# Nanobody design against Myxoctovirus p18

A site that mixes greasy and charged groups poses a double problem: a binder has to cover the nonpolar surface closely without stranding polar groups away from water. The site considered here, on p18 from Myxoctovirus, spanned helices, strands and loops and carried both kinds of chemistry. The binder was a nanobody of 117 residues.

Target sequence, possibly a single domain of p18: MTCIGIHVTASGMRTATKALRLDASEVQRVANLRWAKGRGLADFTGPVEDYLLKSARLFHTTPRLHGRQVWWFGPSKCGSMALVYVELLSRPLWERHLAELAAAQS

Starting nanobody: EVQLVESGGGLVQPGGSLRLSCVGSGRFFEAFDVGWYRQAPGQEPEFLARITPDGNTNYADSVKGRFTISRDLAKSTVYLQMDYLKPEDTAVYYCNAYSDYMSYEAWGQGTQVTVSS

Computed backbone of the complex, before any changes:
């Protein structure tokens, strides 16, 4: 069975609407966009990379980021990806990332 | 890792009731299906009930109408209400967390339920 686009699981829907205050009607479109355009593990280093890798390895999930938004995807039975969880990076982790970017530019 | 701890087992008379609890912890726990299984000595494990993150439930025919699974996401807890217990319900009861989407499965240590006159 083949899915069209990202399969939004019940947990993916619930956490996206809760964490990001997105309308449920928008979650499918945004999930597709985050999978296609979000930043991946290769775009991060240090504590943020460590945080993402721990979950990615243990649960076989793939993160996609937009700002502090972390959209977590897993494999789907239908050969596409499934949105399983959405969260915001903690403020301390995000601020360290921004500081690292600022230091690299100076 | 996901960790699961069962509680609420014990000795009960036939016709009695028990409520088992499964407290989950760890990353993404609210995204897992949670199920209850039981195993009596010398027998294969038996599926009893399962609940999804959005509250959909499934029951084995052997317990339908007597057992009720429910979930409190805020407390990270899944319950199995067992009514009209029979001696045949005597077993170790296990909770299980599983998701096809994360290729992950975890089991609790089990809690003994004994139904005896």
């Amino acid at each position: 069975m083949t899915c069209i686009g990202i399969h939004v699981t019940a947990s993916g829907m619930r956490t996206a609407t809760k964490a990001l205050r997105l309308d449920a009607s928008e979650v499918q479109r945004v999930a597709n966009l985050r999978w296609a355009k979000g930043r991946g593990l290769a775009d991060f280093t240090g504590p943020v990379e460590d945080y993402l890798l721990k979950s990615a390895r243990l649960f076989h999930t793939t993160p996609r980021l937009h700002g502090r938004q972390v959209w977590w995807f897993g494999p789907s039975k239908c050969g596409s990806m499934a949105l399983v969880y959405v969260e915001l990076l903690s403020r301390p982790l995000w601020e360290r990332h921004l500081a690292e970017l600022a230091a690299a530019q100076s | 890792e996901v960790q699961l701890v069962e509680s609420g087992g014990g000795l009960v008379q036939p016709g009695g009731s028990l409520r088992l609890s499964c407290v989950g912890s760890g990353r993404f726990f609210e995204a897992f299906d949670v199920g209850w299984y039981r195993q009596a000595p010398g027998q294969e494990p038996e599926f009893l009930a399962r609940i999804t993150p959005d509250g959909n439930t499934n029951y084995a025919d052997s317990v339908k109408g007597r057992f009720t699974i429910s979930r409190d996401l805020a407390k990270s807890t899944v319950y199995l209400q067992m009514d009209y217990l029979k001696p045949e319900d005597t077993a170790v009861y296990y909770c299980n967390a599983y998701s096809d989407y994360m290729s992950y499965e975890a089991w609790g240590q089990g809690t003994q339920v004994t139904v005896s006159s």

All structures and binding outcomes below came from computational prediction, not from measurement. Residues are numbered sequentially along each chain, with no antibody numbering scheme. A script chose the swaps, and each candidate was built on and compared with the parent, meaning the best design up to that point.

## Around the helix bearing target Phe59

After F32Y, the binder showed about the same predicted affinity as the parent. Binder Phe32, in CDR1, lay against target Phe59, and tyrosine did likewise, so the added hydroxyl seemed to be tolerated. A backbone hydrogen bond also appeared between binder Ser103 and target Phe59, without evident benefit. The parent was kept.

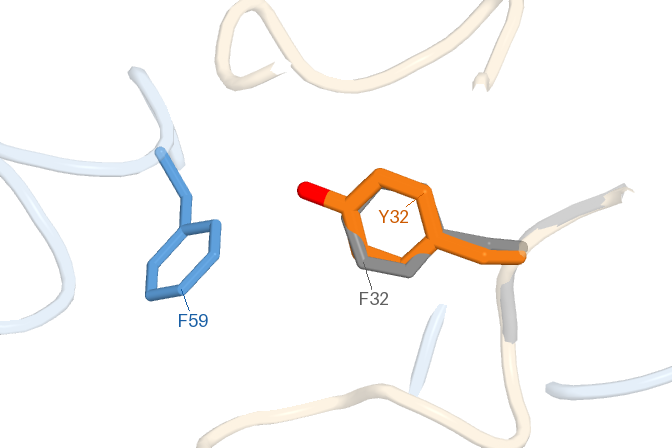
F32Y beside target Phe59, with the old side chain in gray, the new one in orange and target residues in blue. Here and below, any dashes link polar atoms that lie close in one sampled model; the text goes by what most predictions agree on, which may be fewer bonds.

The Y98R candidate was predicted to bind tighter than the parent, and it became the new parent. Neither tyrosine nor arginine at this CDR3 position made lasting contact with the target. Elsewhere, binder Glu1 left target Leu58 and the Ser103 backbone bond to target Phe59 formed. That bond had also accompanied the neutral F32Y, so the contacts did not explain the gain.

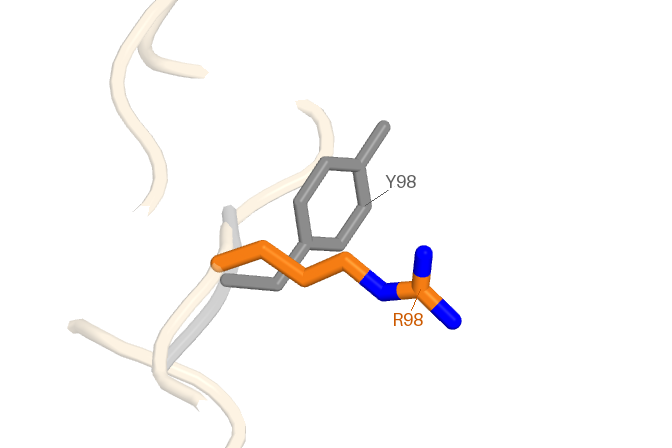
Y98R, with no target residue near enough to be drawn.

In the model, F28L left the binder far worse at binding the target, and it was dropped. Binder Phe28, in CDR1, nestled among target Ser55, Phe59, Trp72 and Tyr85, where helix and strands met. Leucine reached only Phe59 and Tyr85, and the return of binder Glu1 to target Leu58 did not compensate. This aromatic pocket probably needed a broader, flatter side chain.

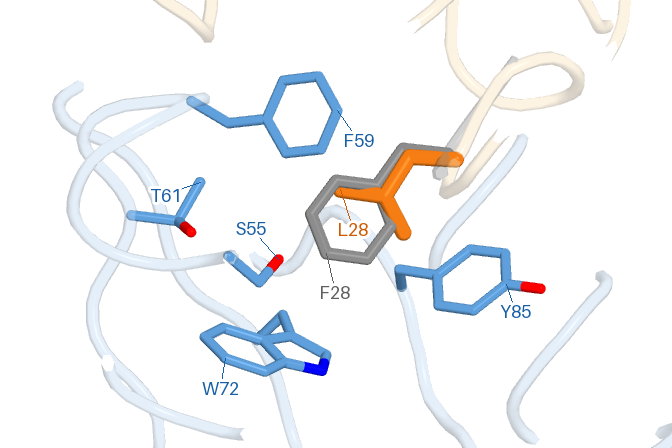
F28L among target Ser55, Phe59, Thr61, Trp72 and Tyr85.

Y104S was expected to lower affinity sharply and was also dropped. Binder Tyr104, in CDR3, covered target Leu58 and Phe59, whereas serine only grazed them. The backbone bond from neighbouring Ser103 disappeared too, suggesting that the ring both buried nonpolar surface and helped hold the loop against the helix.

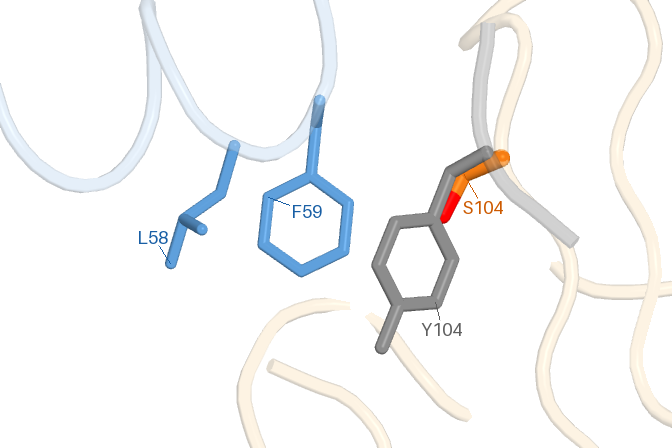
Y104S next to target Leu58 and Phe59.

## Across the helices and strands

After E30L/P53Y/S103H, the binder showed a large predicted loss of affinity, and the parent stayed. Binder Glu30, in CDR1, had formed a salt bridge with target Arg14 and a hydrogen bond with target Tyr85, neither of which a leucine side chain could supply. Binder Ser103 had rested against target His60, while Pro53 in CDR2 had no steady partner. The candidate could not be placed reliably on the target, so the cost could not be divided among the swaps.

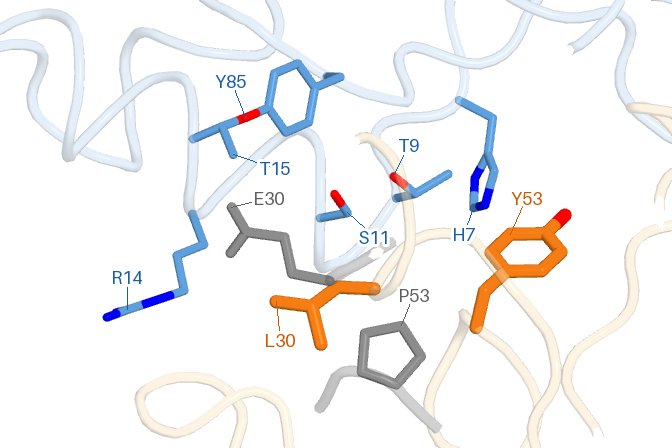
E30L/P53Y near target His7, Thr9, Ser11, Arg14, Thr15 and Tyr85.

The Y104W candidate was predicted to bind more weakly than the parent and was set aside. Tryptophan still covered target Leu58 and Phe59, and binder Tyr101 picked up a contact with target Ser76, so no missing contact accounted for the result. The loss was smaller than with serine, consistent with a position that wanted a ring but suited the shape of tyrosine better.

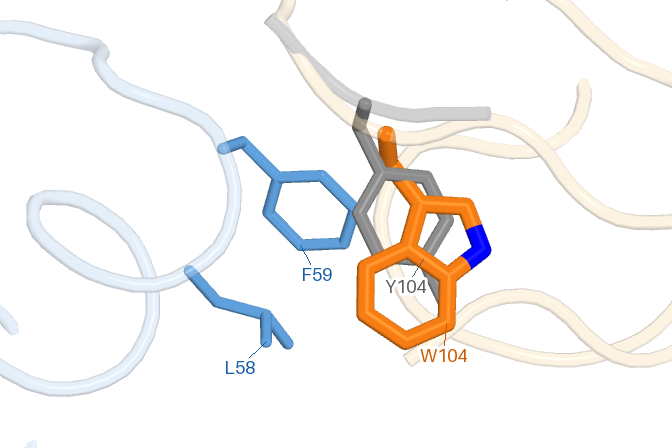
Y104W against target Leu58 and Phe59.

R27I/A31W/Y104F appeared in the model to make binding much worse and was not kept. Binder Arg27, in CDR1, had hydrogen bonded to target Tyr51 and Ser55 and paired with target Glu87. Isoleucine removed that chemistry, tryptophan added bulk where binder Ala31 had skimmed target Ser11 and Val84, and position 104 lost its hydroxyl. With no trustworthy binding arrangement, any of these could have contributed.

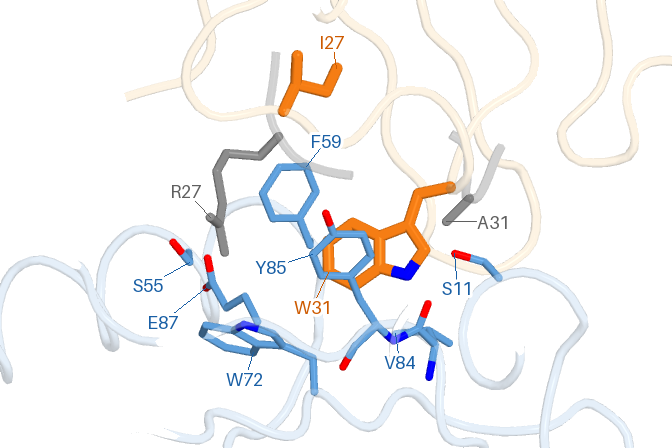
R27I/A31W with target Ser11, Ser55, Phe59, Trp72, Val84, Tyr85 and Glu87.

F28I/F32L/Y101F was expected to reduce affinity greatly, leaving the parent in place. The swaps took away both CDR1 rings that met target Phe59. They also removed the hydroxyl of binder Tyr101, a CDR3 residue that hydrogen bonded to target His7 while lying across Thr9, Ala82 and Val84. The modelled complex was too uncertain to show which loss mattered most.

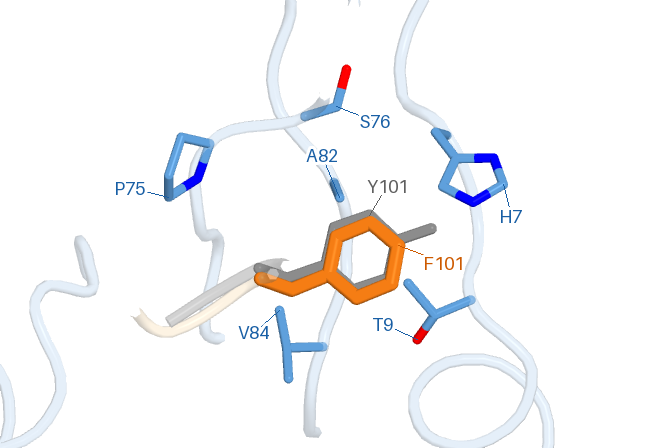
Y101F near target His7, Thr9, Pro75, Ser76, Ala82 and Val84.

After R27E/F28L/F32V, predicted affinity fell far below the parent's, and the candidate was discarded. Its position on the target was unresolved. F28L had been costly alone and might have sufficed. In addition, the binder now had a negative charge where Arg27 had paired with target Glu87, and a small valine where Phe32 had met target Phe59.

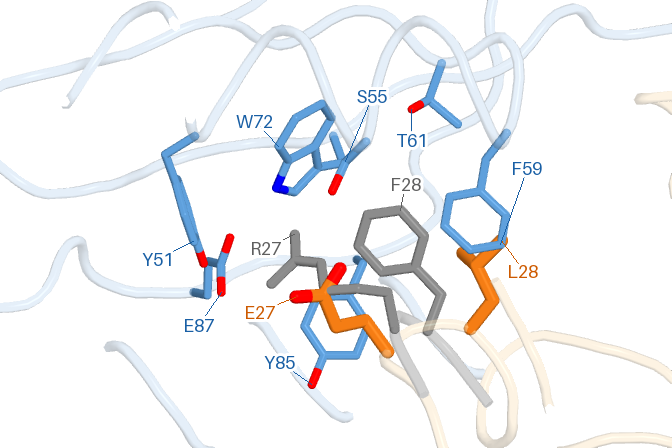
R27E/F28L laid onto the parent's pose, with target Tyr51, Ser55, Phe59, Trp72, Tyr85 and Glu87.

## CDR2 and the polar edges

The P53D candidate was predicted to bind tighter and replaced the parent. Binder Pro53 had made no persistent contact. Aspartate hydrogen bonded to the backbone of target Ser11, and its own backbone bonded to target Arg14, although binder Asp54 drew away from target Ala10. A small acidic residue plausibly suited this spot, offering hydrogen bond acceptors beside a positive charge.

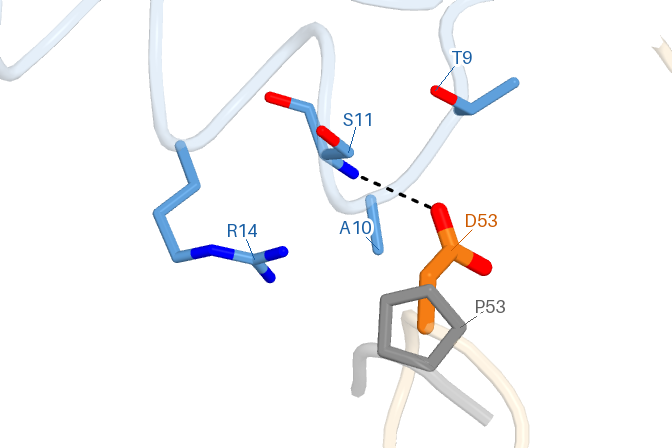
P53D beside target Thr9, Ala10, Ser11 and Arg14.

In the model, N56S left the binder no better or worse at binding, so the parent was retained. Neither asparagine nor serine at this CDR2 position engaged the target consistently, and exchanging one small polar group for another apparently mattered little.

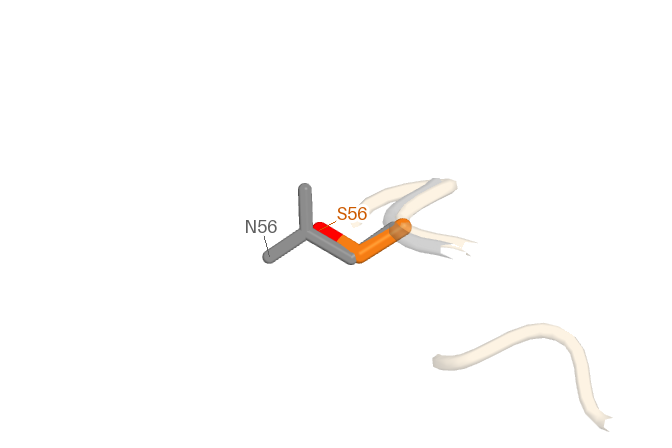
N56S, with no target residue within drawing range.

F32L/Y101S/Y104D was expected to lower affinity severely and was rejected. Binder Phe32 and Tyr104 had both leaned on target Phe59, and binder Tyr101 had stretched from target His7 to Val84. All those rings went at once, and a charge arrived where the parent faced nonpolar target Leu58 and Phe59. No dependable complex emerged, and the individual effects remained unknown.

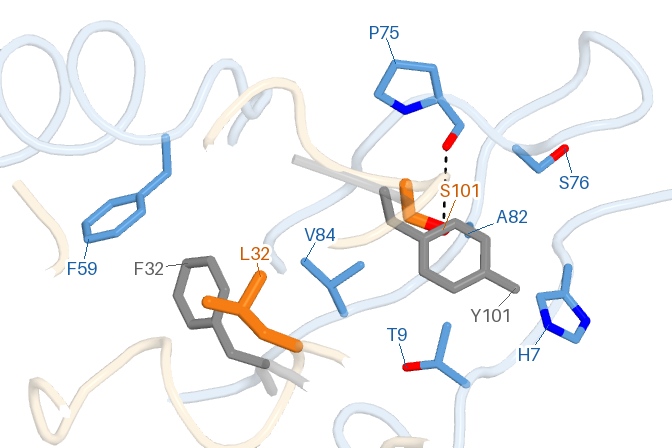
F32L/Y101S with target His7, Thr9, Phe59, Ser76, Ala82 and Val84.

After R27I alone, the binder showed a predicted loss of affinity, and the parent stood. Isoleucine settled against target Tyr85 and made a backbone hydrogen bond to it, but gave up arginine's links to target Tyr51, Ser55, Phe59 and Glu87. Binder Arg71 also came near the like-charged target Arg14, and the Ser103 backbone bond was lost. Nonpolar contact seemed a poor substitute for arginine's polar network.

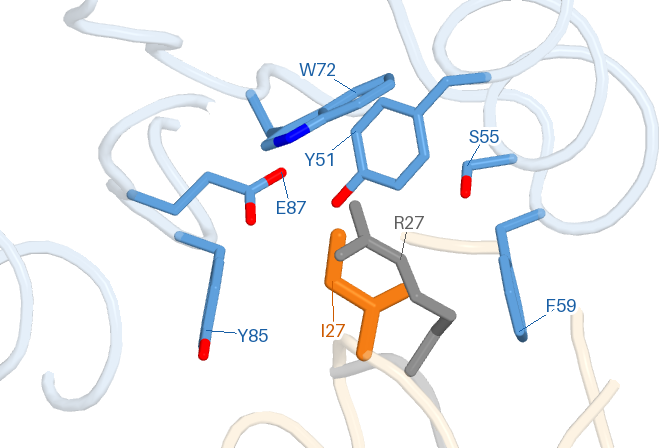
R27I among target Tyr51, Ser55, Phe59, Trp72, Tyr85 and Glu87.

## The CDR3 footprint

The F28Y/D100E/Y104R candidate was predicted to bind far more weakly than the parent and went no further. Binder Tyr28 hydrogen bonded to target Trp72 but lost touch with Ser55. Binder Glu100 did not keep the salt bridge that Asp100 had made with target Lys77, and Arg104 merely brushed target Leu58. Binder Arg27 and Ser103 also lost their links to target Phe59. Uncovering the helix echoed Y104S, though no swap was isolated here.

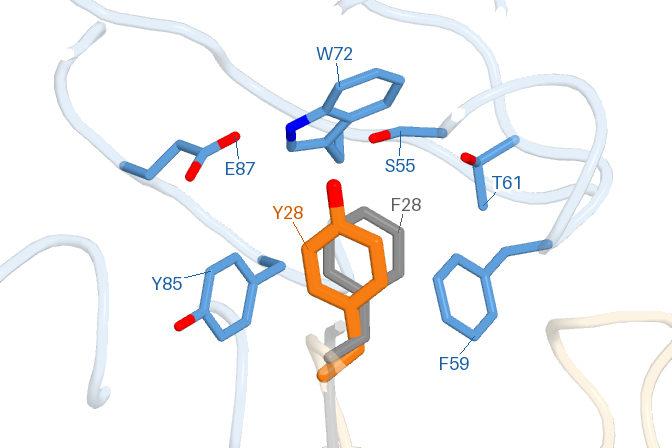
F28Y with target Ser55, Phe59, Thr61, Trp72, Tyr85 and Glu87.

S99D/Y101F/M102F appeared in the model to leave the binder much worse at binding and was not carried forward. Binder Ser99 had no regular partner, Tyr101 had supplied the hydrogen bond to target His7, and Met102 had fitted against target Phe59 and Thr61. Added charge, a missing hydroxyl or a stiffer side chain could each have disturbed CDR3, but the predicted placement was too unsure to tell.

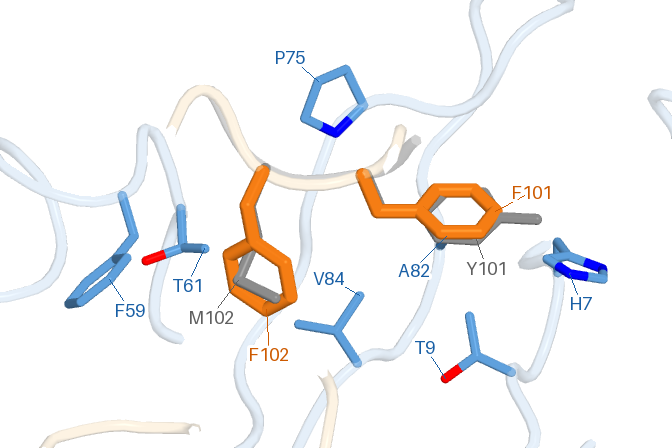
Y101F/M102F near target His7, Thr9, Phe59, Thr61, Ala82 and Val84.

M102W was expected to lower affinity by a wide margin, so methionine stayed. Tryptophan touched target Thr61 and Val84 but no longer Phe59. Backbone hydrogen bonds from binder Ser103 to target Phe59 and from binder Asp53 to target Arg14 both vanished. The rigid ring system may have shifted the binder where a slim, flexible chain had fitted.

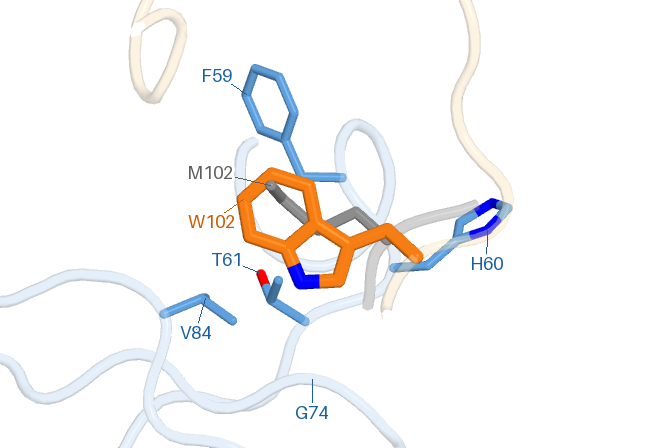
M102W among target Phe59, His60, Thr61, Gly74 and Val84.

After Y101T/S103K/Y104L, the binder showed a steep drop in predicted affinity, and the parent was unchanged. Binder Thr101 lost the bond to target His7 and only skimmed the strands. Binder Lys103 lacked serine's backbone bond, and Leu104 met target Phe59 and His60 but not Leu58. Binder Val2 also left target Phe59. Despite a few new contacts elsewhere, the swaps together seemed to loosen CDR3.

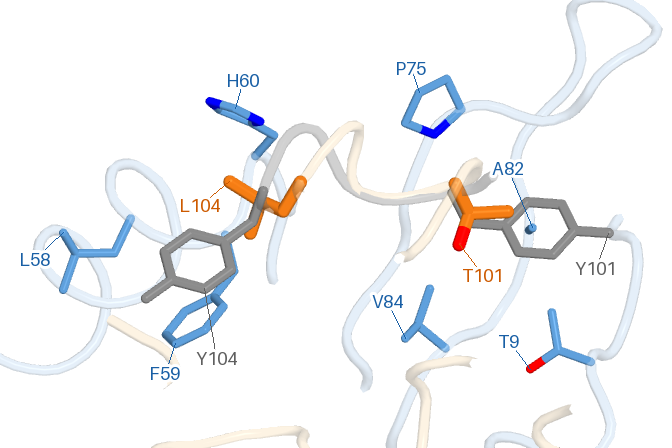
Y101T/Y104L with target Thr9, Leu58, Phe59, His60, Ala82 and Val84.

## CDR1 and the pocket at target Trp72

The F28W/D54G/D100E candidate was predicted to bind tighter and became the parent. Binder Trp28 kept all of phenylalanine's partners and extended to target Thr61 and Val84. Binder Arg27 moved from target Phe59 to Tyr85, adding a backbone hydrogen bond. Gly54, like Asp54, hardly met target Ala10, while Glu100 gave up the salt bridge to target Lys77. Fuller occupation of the pocket was a plausible cause, but the gain belonged to the three swaps together.

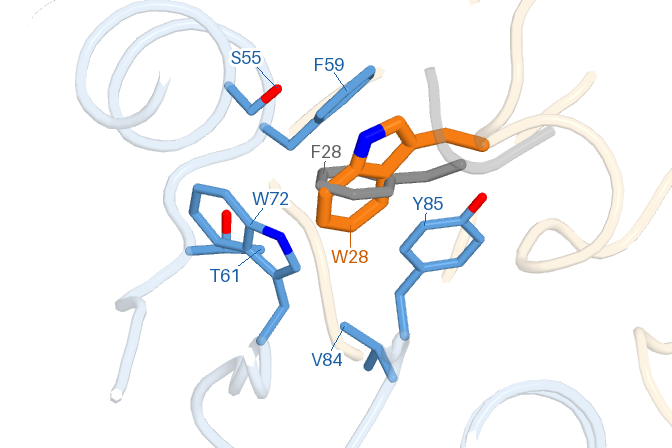
F28W among target Ser55, Phe59, Thr61, Trp72, Val84 and Tyr85.

In the model, W28Y left the binder worse at binding, and tryptophan was retained. Tyrosine hydrogen bonded to target Trp72 but did not reach Thr61 or Val84, and binder Arg27 no longer lay against target Tyr85. This single swap showed that tryptophan was preferred to tyrosine here, probably because filling the pocket was worth more than the extra hydrogen bond.

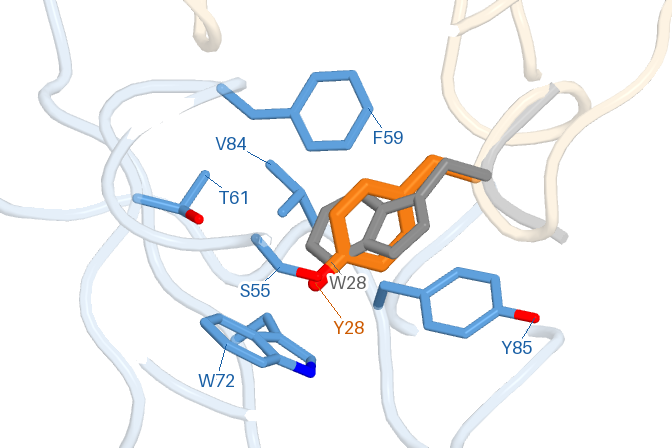
W28Y among target Ser55, Phe59, Thr61, Trp72, Val84 and Tyr85.

## The assembled interface

The best design overall carried F28W/P53D/D54G/Y98R/D100E. It was predicted to bind far better than the starting nanobody, with a confidently modelled interface.

Final nanobody: EVQLVESGGGLVQPGGSLRLSCVGSGRWFEAFDVGWYRQAPGQEPEFLARITDGGNTNYADSVKGRFTISRDLAKSTVYLQMDYLKPEDTAVYYCNARSEYMSYEAWGQGTQVTVSS

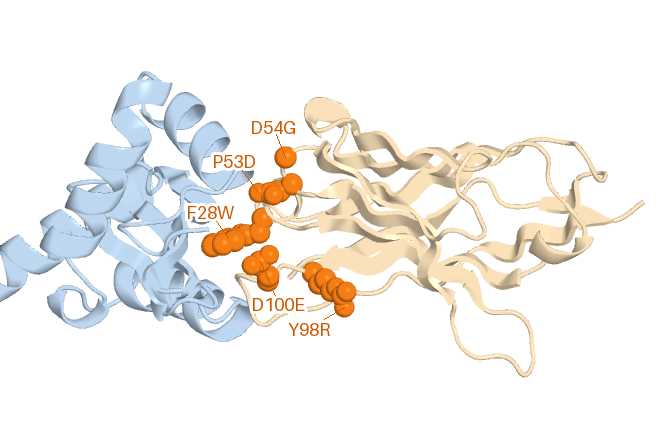
The whole final complex, with the target in pale blue, the binder in pale orange and side chains that differ from the start as orange spheres.

The predictions favored close nonpolar coverage around target Phe59. Binder position 28 wanted a broad aromatic side chain, with tryptophan filling the pocket lined by target Phe59, Trp72, Val84 and Tyr85. Tyrosine at 104 covered target Leu58 and Phe59, flexible methionine suited 102, and position 32 accepted phenylalanine or tyrosine.

Around that core, the predictions favored matched polar groups: binder Arg27 toward target Tyr51, Ser55 and Glu87, and binder Asp53 toward target Ser11 and Arg14. Binder Glu30 paired with target Arg14 and binder Tyr101 bonded to target His7 in the final design, though neither was changed alone. Arg98 helped for no clear reason, and the salt bridge to target Lys77 appeared dispensable.

The swaps to avoid, by these predictions, were those that shrank the ring at 28 or removed it at 104, put tryptophan at 102 or 104, or traded Arg27 for a nonpolar residue. Every candidate that replaced several of the contacting aromatic residues at once fared far worse.